# A minibinder against Veronia chorismate mutase

A lone tyrosine provides the only aromatic ring in this site on chorismate mutase from Veronia. Around it lies a mostly helical surface of lysines, arginines, and scattered polar and hydrophobic residues. The binder is a 64-residue miniprotein.

Target sequence: MRKFLTLATLLLAPIMAFAHTSADAVYKKINERMTYMPDVALFKAQHQLAIEDLQRESVVLEKAKTSSANYQLDSESIDSFTVALMSAAKAIQYRRRAELLSVSADEQPVPRDLKKVIRPALLKLGGELNSAIASHLKMGRKFTDSDYEIFVSHLTAPYLSEQDKVMIFKSLQKITLQR

Starting binder sequence: MSKALLEFLKSHKKNPDASFDDNSPILKSLTPEEKDVYSFLKIAYRRGDKDDFEIYVKYIKENS

Predicted starting complex, target first:
């Protein structure tokens, strides 16, 4: 009994790794984006900037639409994904900000600079994410419900909730290539 | 970043209002990442967002 279970597990592990190589690149880029958000919250708190900024969010949406076309992604299909990513990013920032209420100002860590460091990094990462999504889809692959647990295993950024991860994954599944 | 984007920045300084042409031949020579940066420059310019514009200018120079 145990020998057959062990053999079946070994056979599945290599197949799963090969089948998910392009999907893993997508999941890693999503996680990497989320790992910047605690520093964004800290920077905003120290500079008296609001977490929610509707003008900035409209810019993010416009950039996402334009960039999706540059990577041959259907720009309407990425709207819910962009919204889910922004919602998760704000949630991380509010959860981090809540923790900062119990920390004195002189005990807070020094965040990376938002304009000089974080935003240029997010610009590069945004293109890399779109490239990874497009590559995965161009191979004829999808993001299926059976991949959800693998997706969650890559989403290790602090302050993400299960609901945030569900919303991101469901919206990721909607993205299509330009016709 | 390609030299095409650096030359675009020089041209933009001389004639800002005429620079962003959706039919420009430069667009055909750009990679997807370069098209992103071009598009983001255009968005920042149209919105009057000088801080964002300078982020993208620095990005071009540092990655050329």
């Amino acid at each position: 009994m145990r020998k057959f279970l062990t053999l079946a597990t070994l056979l599945l592990a290599p197949i799963m790794a090969f089948a998910h190589t392009s999907a893993d690149a997508v999941y890693k880029k999503i996680n990497e984006r989320m790992t910047y958000m605690p520093d964004v919250a800290l920077f905003k708190a120290q500079h008296q900037l609001a977490i929610e900024d509707l003008q900035r969010e409209s810019v993010v949406l416009e950039k996402a639409k334009t960039s999706s076309a540059n990577y041959q992604l259907d720009s309407e299909s990425i709207d819910s994904f962009t919204v889910a990513l922004m919602s998760a990013a704000k949630a991380i920032q509010y959860r981090r900000r809540a923790e900062l209420l119990s920390v004195s100002a002189d005990e807070q860590p020094v965040p990376r600079d938002l304009k000089k460091v974080i935003r240029p990094a997010l610009l590069k990462l945004g293109g890399e994410l779109n490239s990874a999504i497009a590559s995965h889809l161009k191979m004829g692959r999808k993001f299926t419900d059976s991949d959800y647990e693998i997706f969650v295993s890559h989403l290790t950024a602090p302050y993400l909730s299960e609901q945030d991860k569900v919303m991101i994954f469901k919206s990721l599944q909607k993205i299509t290539l330009q016709r | 970043m390609s030299k095409a984007l650096l030359e675009f920045l020089k041209s933009h300084k001389k004639n800002p209002d005429a620079s962003f042409d959706d039919n420009s031949p430069i667009l055909k020579s750009l990679t997807p990442e370069e098209k992103d940066v071009y598009s983001f420059l255009k968005i920042a310019y149209r919105r009057g967002d000088k801080d964002d514009f300078e982020i993208y200018v620095k990005y071009i120079k540092e990655n050329s």

All structures and binding effects described here are computed, not measured.

The binder presents its third and fourth helices to the site. Helix 3 runs past the target's Tyr71, Ser67, Lys63 and Glu62, while helix 4 faces its Lys115, Pro120 and Leu123. Every substitution is in the binder, and each variant is built on and compared with the best design so far.

## 1. Arg47Tyr

The Arg47Tyr variant is predicted to bind far better and is carried forward. On helix 3, the arginine rests against the target's Val59, hydrogen-bonds to its Ser58 and forms a salt bridge with its Glu62. Tyrosine keeps the valine contact and hydrogen-bonds to the glutamate. A neutral ring may suit this hydrophobic spot on a largely basic surface better. Further along, binder Asp36 gains contact with target Tyr71, and binder Pro32 with target Asn70.

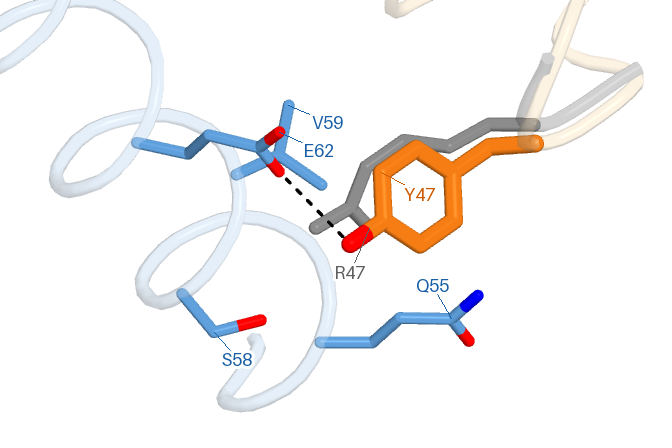
Arg47Tyr, with the old side chain in gray, the new in orange, and target Gln55, Ser58, Val59 and Glu62 in blue. Throughout, dashed lines are the polar contacts of just the one model drawn; the text counts only contacts that most of the models share.

## 2. Asn23Asp/Tyr56Phe

Scoring places Asn23Asp/Tyr56Phe below the best design so far in predicted binding. Loop residue 23 has no lasting target contact in either form. On helix 4, phenylalanine still lies against the target's Leu123 and Lys63, but lacks the hydroxyl that hydrogen-bonds to the lysine. The loss cannot be assigned to either substitution alone.

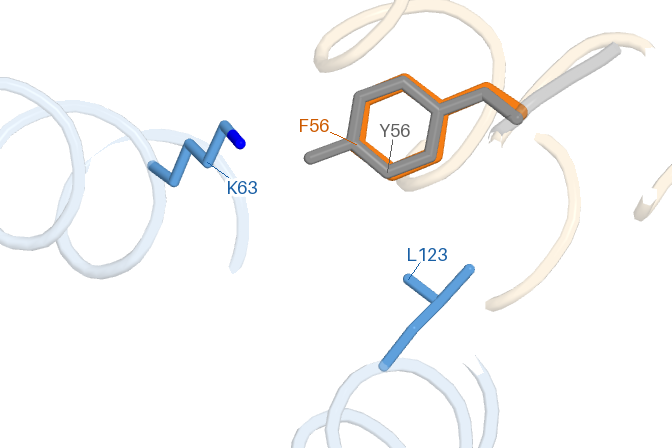
Tyr56Phe beside target Lys63 and Leu123.

## 3. Ile43Tyr/Ile55Gly

Under Ile43Tyr/Ile55Gly, predicted affinity falls sharply, and no reliable binding arrangement emerges. Binder Ile43 ordinarily sits against the target's Glu62 and Lys63, and binder Ile55 against its Lys115, Arg119 and Pro120. Tyrosine may crowd the first position, while glycine removes the side chain at the second and tends to weaken a helix.

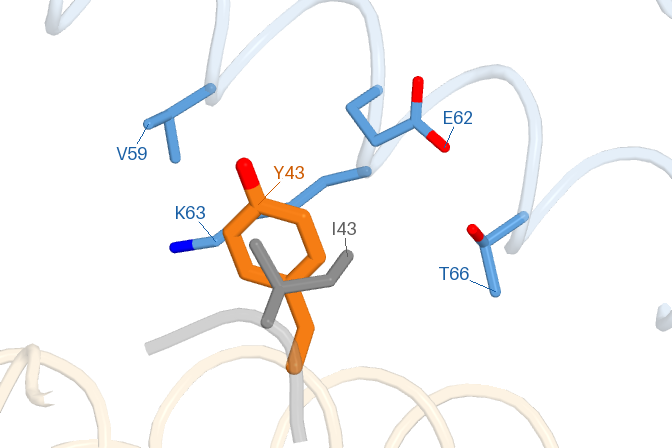
Ile43Tyr with target Val59, Glu62, Lys63 and Thr66.

## 4. Asp36Glu/Lys58Val

The Asp36Glu/Lys58Val variant is dropped, with much weaker predicted binding. The aspartate on helix 3 hydrogen-bonds to the target's Ser67, Asn70 and Tyr71. Glutamate, one carbon longer, holds only the serine, suggesting that reach matters even when charge is preserved. Binder Pro32 and Lys35 also lose target Asn70. The valine gives up a faint contact with target Lys116 and may share in the loss.

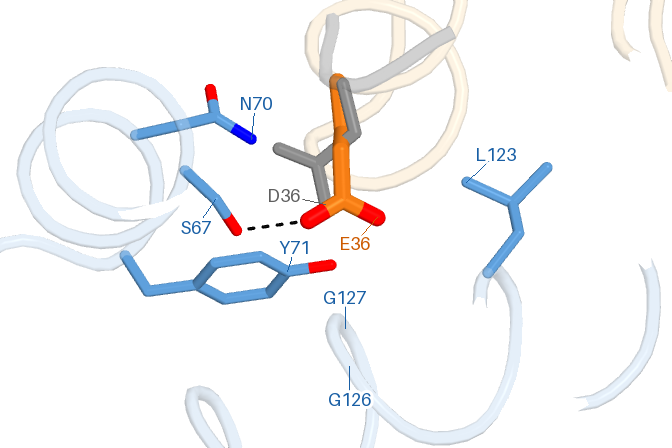
Asp36Glu among target Ser67, Asn70, Tyr71, Leu123, Gly126 and Gly127.

## 5. Ile60Val/Ser64Leu

Ile60Val/Ser64Leu ranks above the best design so far in predicted binding, and both substitutions are carried forward. Neither position, one in helix 4 and the other at the chain's end, touches the target steadily before or after. Binder Pro32 even loses its contact with target Asn70, so the contacts do not explain the gain.

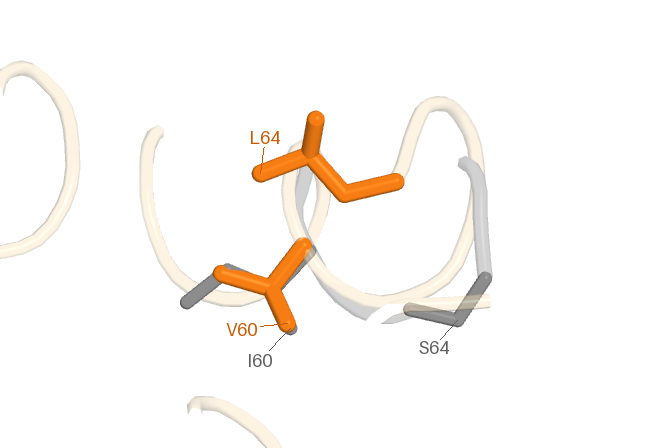
Ile60Val/Ser64Leu, with no target residue near enough to draw.

## 6. Val37Thr

With Val37Thr, predicted affinity drops steeply, and the complex cannot be modelled with confidence. The valine on helix 3 lies against the target's Leu123. Threonine has nearly the same shape but swaps a methyl for a hydroxyl, which suggests that this position needs a nonpolar surface.

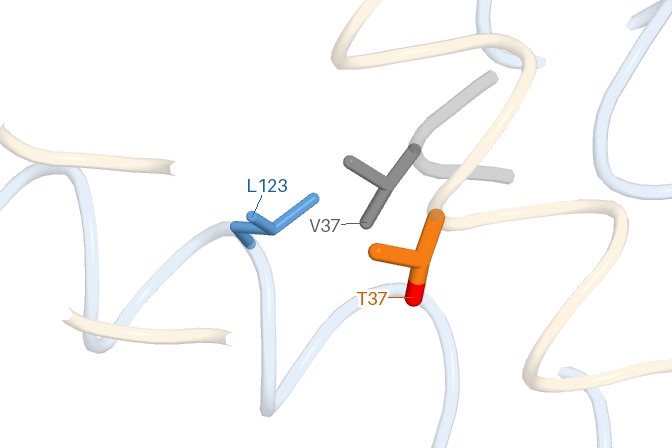
Val37Thr beside target Leu123.

## 7. Ser39Asn/Asp51Gln

The Ser39Asn/Asp51Gln variant is expected to bind far worse and is set aside. On helix 3, the serine grazes the target's Thr66 and Asn70, and its replacement grazes only Thr66. On helix 4, glutamine reduces a salt bridge with target Lys115 to a hydrogen bond. The lost charge pairing is a plausible cause, though it is not tested alone.

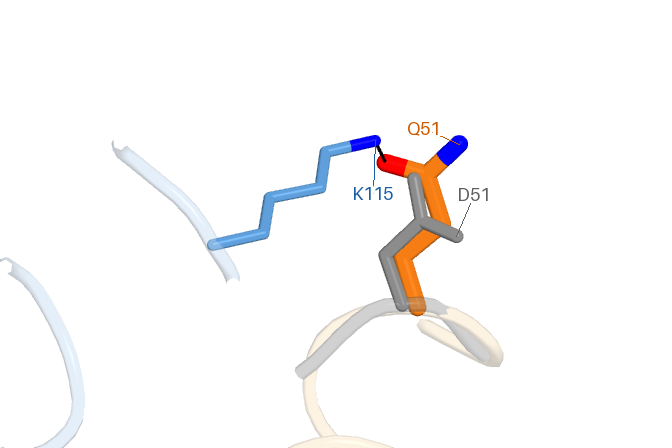
Asp51Gln beside target Lys115.

## 8. Lys50Pro

Predicted binding puts Lys50Pro far below the best design so far. Neither residue makes steady contact with the target, so the cause is presumably indirect. Proline restricts the backbone and could shift the start of helix 4, where the binder's Asp51 and Asp52 meet basic target residues.

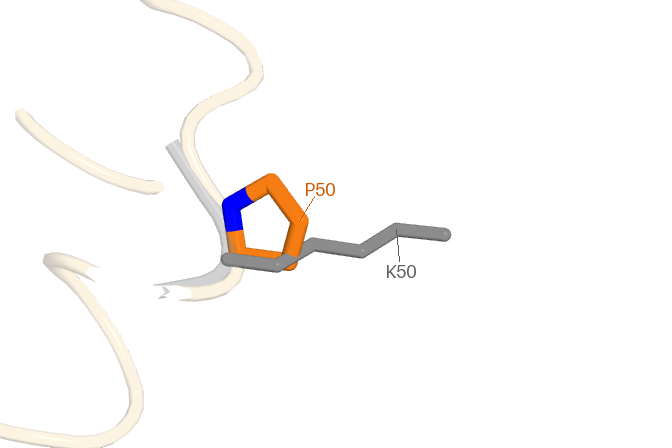
Lys50Pro, with no target residue within drawing distance.

## 9. Asp36Phe

Under Asp36Phe, computed affinity falls a long way, and the binder's placement becomes uncertain. Phenylalanine cannot make the aspartate's hydrogen bonds to the target's Ser67, Asn70 and Tyr71. Despite the neighbouring aromatic ring, this polar niche appears unsuited to a bulky hydrophobic group.

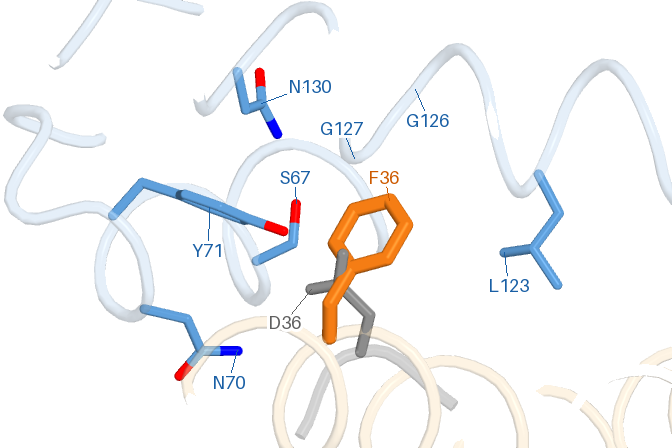
Asp36Phe among target Ser67, Asn70, Tyr71, Leu123, Gly126, Gly127 and Asn130.

## 10. Asp49Tyr/Tyr59Glu

The Asp49Tyr/Tyr59Glu variant is predicted to bind much more weakly, with no dependable model of the complex. Binder Asp49, in a loop, only brushes the target's Arg56. Binder Tyr59, on helix 4, covers the target's Pro120, Leu123 and Lys124. Putting a charge in place of that ring seems the likelier cause, but the two effects are not separated.

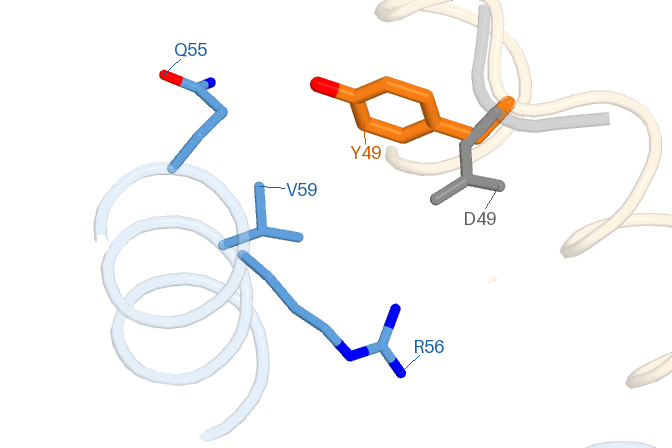
Asp49Tyr, with the variant laid onto the earlier design's pose, near target Gln55, Arg56 and Val59.

## 11. Glu33Asp/Arg46Glu

Scoring for predicted binding leaves Glu33Asp/Arg46Glu behind the best design so far. Both positions are on helix 3. Aspartate at 33 trades glancing contacts with the target's Tyr71 and Lys124 for a hydrogen bond to that tyrosine. At 46, a salt bridge with target Glu62 becomes a meeting of like charges, and the repulsion may outweigh the new bond.

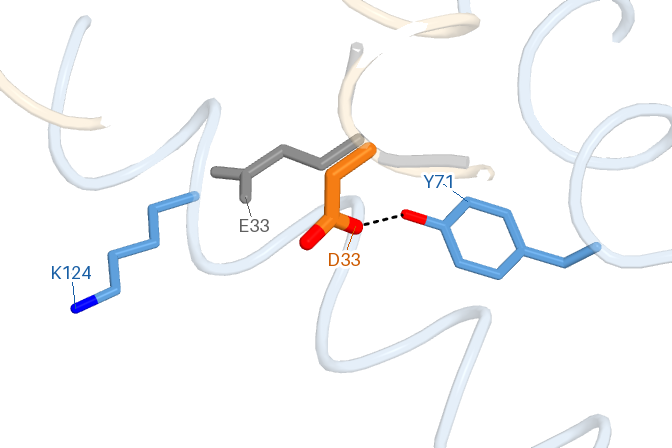
Glu33Asp with target Tyr71 and Lys124.

## 12. Asp36Ala/Ile55Val

Predicted affinity declines steeply under Asp36Ala/Ile55Val, and no trustworthy pose is found. Alanine removes the carboxylate that engages the target's Ser67, Asn70 and Tyr71, while valine shortens the side chain facing its Lys115, Arg119 and Pro120. The result fits a need for aspartate at 36, leaving the cost of valine unknown.

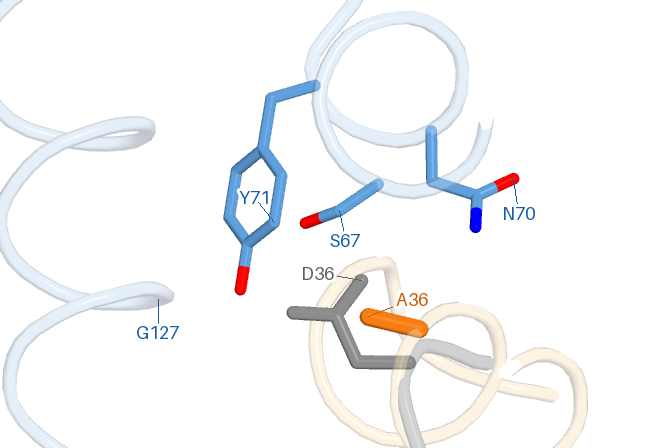
Asp36Ala with target Ser67, Asn70, Tyr71 and Gly127.

## 13. Tyr38Trp

The Tyr38Trp variant brings no clear gain or loss in predicted binding and is not retained. Although this position lies on helix 3, neither ring engages the target consistently, which probably explains why the extra bulk makes little difference.

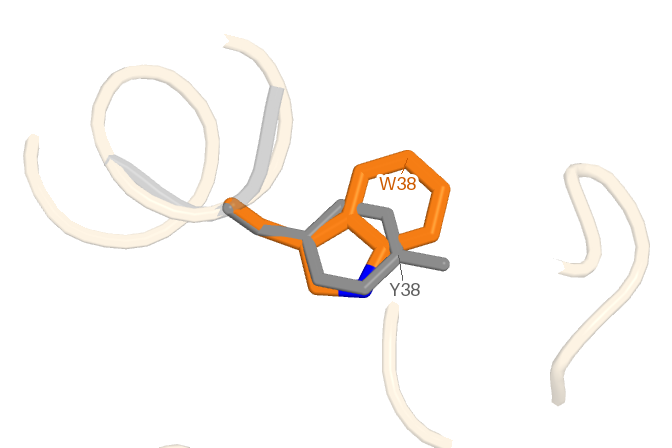
Tyr38Trp, with no target residue close enough to show.

## 14. Arg46Ile/Tyr56Lys

Arg46Ile/Tyr56Lys scores far below the best design so far in predicted binding. Isoleucine gives up the salt bridge with target Glu62. Lysine replaces the tyrosine's contacts with target Lys63 and Leu123 by a positive charge near the target's Arg56 and Arg119, where repulsion is likely. Binder Ile43 and Tyr47 also lose target Glu62, and binder Asp51 fits less closely against target Lys115.

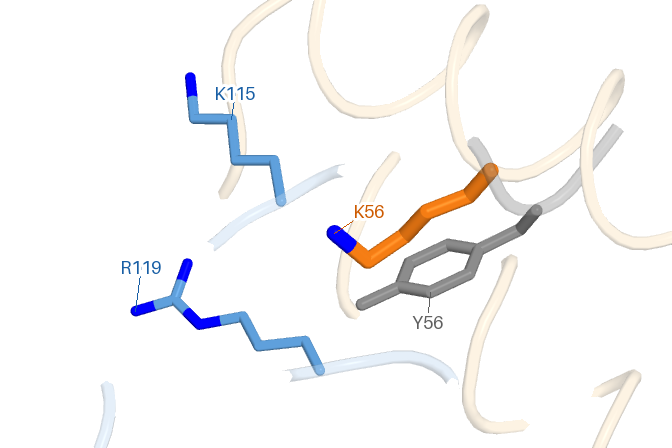
Tyr56Lys, with the old binder laid onto the new pose, near target Lys115 and Arg119.

## 15. Arg46Glu/Tyr56Met

Under Arg46Glu/Tyr56Met, expected affinity is much lower, and the binding mode is unresolved. Glutamate again reverses the charge facing target Glu62, while methionine removes the ring and hydroxyl that meet target Leu123 and Lys63. The loss exceeds that of Glu33Asp/Arg46Glu, so methionine may add a cost, or Asp33 may have softened the earlier one.

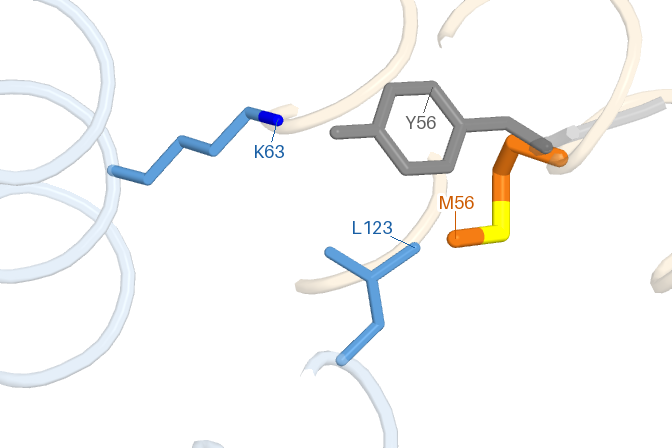
Tyr56Met beside target Lys63 and Leu123.

## 16. Tyr56Gln

The Tyr56Gln variant is predicted to bind about as well, and the tyrosine stays. Glutamine only skims the target's Lys63 and Leu123, and binder Asp52 loses its salt bridge with target Arg56. Neither the ring nor its hydrogen bond therefore seems essential. The earlier losses involving position 56 may reflect the particular replacements or their partner substitutions.

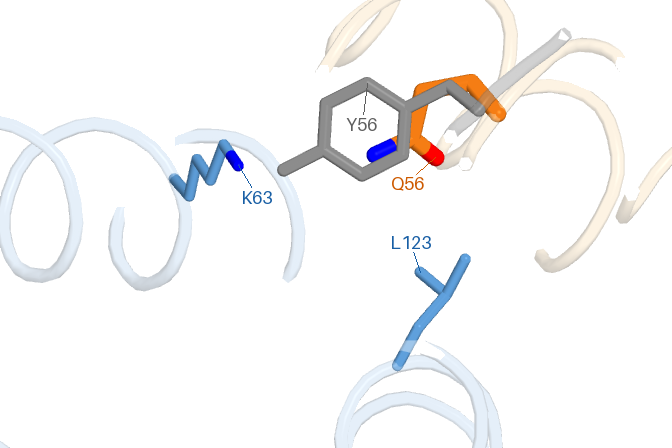
Tyr56Gln beside target Lys63 and Leu123.

## 17. Ser39Asn/Lys58His

Scoring places Ser39Asn/Lys58His about level with the best design so far in predicted binding, so it is not adopted. Asparagine settles against the target's Thr66, which serine only grazes, and position 58 has no steady target contact either way. This apparent tolerance of Asn39 points toward Asp51Gln as the main liability in variant 7.

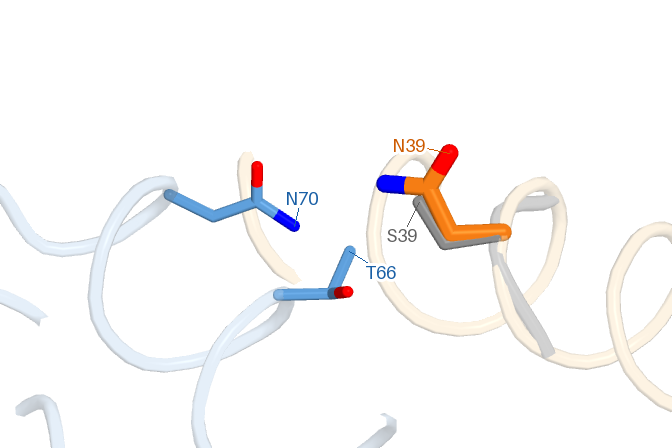
Ser39Asn with target Thr66 and Asn70.

## 18. Pro32Ile/Lys35Arg

With Pro32Ile/Lys35Arg, predicted affinity goes down sharply. On helix 3, isoleucine keeps the proline's contact with target Tyr71 and adds target Asn70, which arginine touches just as lysine does. Binder Asp49 also gains a salt bridge with target Arg56. These contacts do not account for the loss, although proline may help shape the start of the helix.

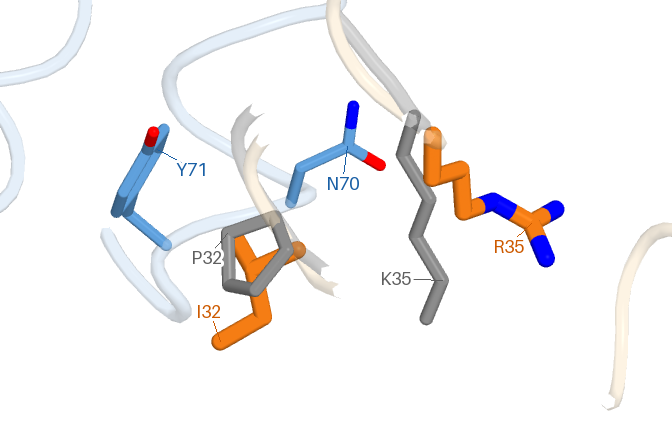
Pro32Ile/Lys35Arg with target Asn70 and Tyr71.

## What the target wants from a binder

The best design overall is Arg47Tyr/Ile60Val/Ser64Leu. It has a confidently modelled interface and is predicted to bind far better than the starting design.

Final binder sequence: MSKALLEFLKSHKKNPDASFDDNSPILKSLTPEEKDVYSFLKIAYRYGDKDDFEIYVKYVKENL

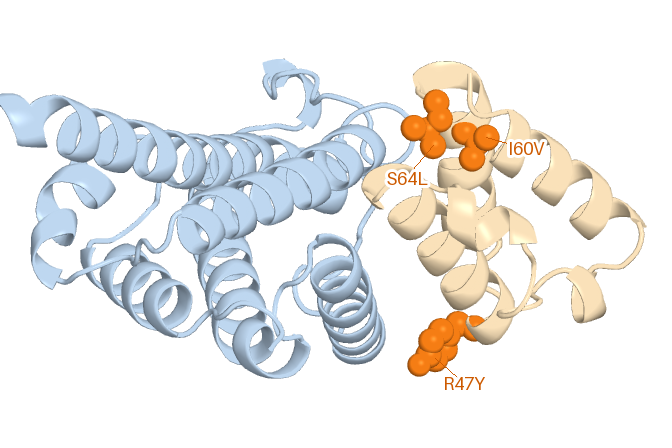
The final complex, with the target in pale blue, the binder in pale orange, and side chains that differ from the start as orange spheres.

The predictions favor a nonpolar centre flanked by well-matched polar groups. Binder Val37, Phe40 and Tyr59 gather around target Leu123, while binder Ile43 and Ile55 rest on neighbouring target side chains. Of these, only Val37 is tested alone, and Phe40 is never varied. Position 36 favors a short carboxylate for the target's Ser67, Asn70 and Tyr71, and position 47 favors tyrosine over arginine against its Val59 and Glu62.

Less directly, the predictions support keeping acids at binder positions 51 and 52, opposite the target's Lys115, Arg56 and Lys63, and arginine at 46, opposite its Glu62. Binder Val60 and Leu64 help as a pair for reasons the contacts leave open, while positions 38, 39 and 56 allow some variation.

The changes to avoid are a hydroxyl at binder position 37, a longer or nonpolar residue at 36, and proline at 50. Paired substitutions also caution against an acid at 46 or 59, lysine at 56, and changing Pro32 and Lys35 together.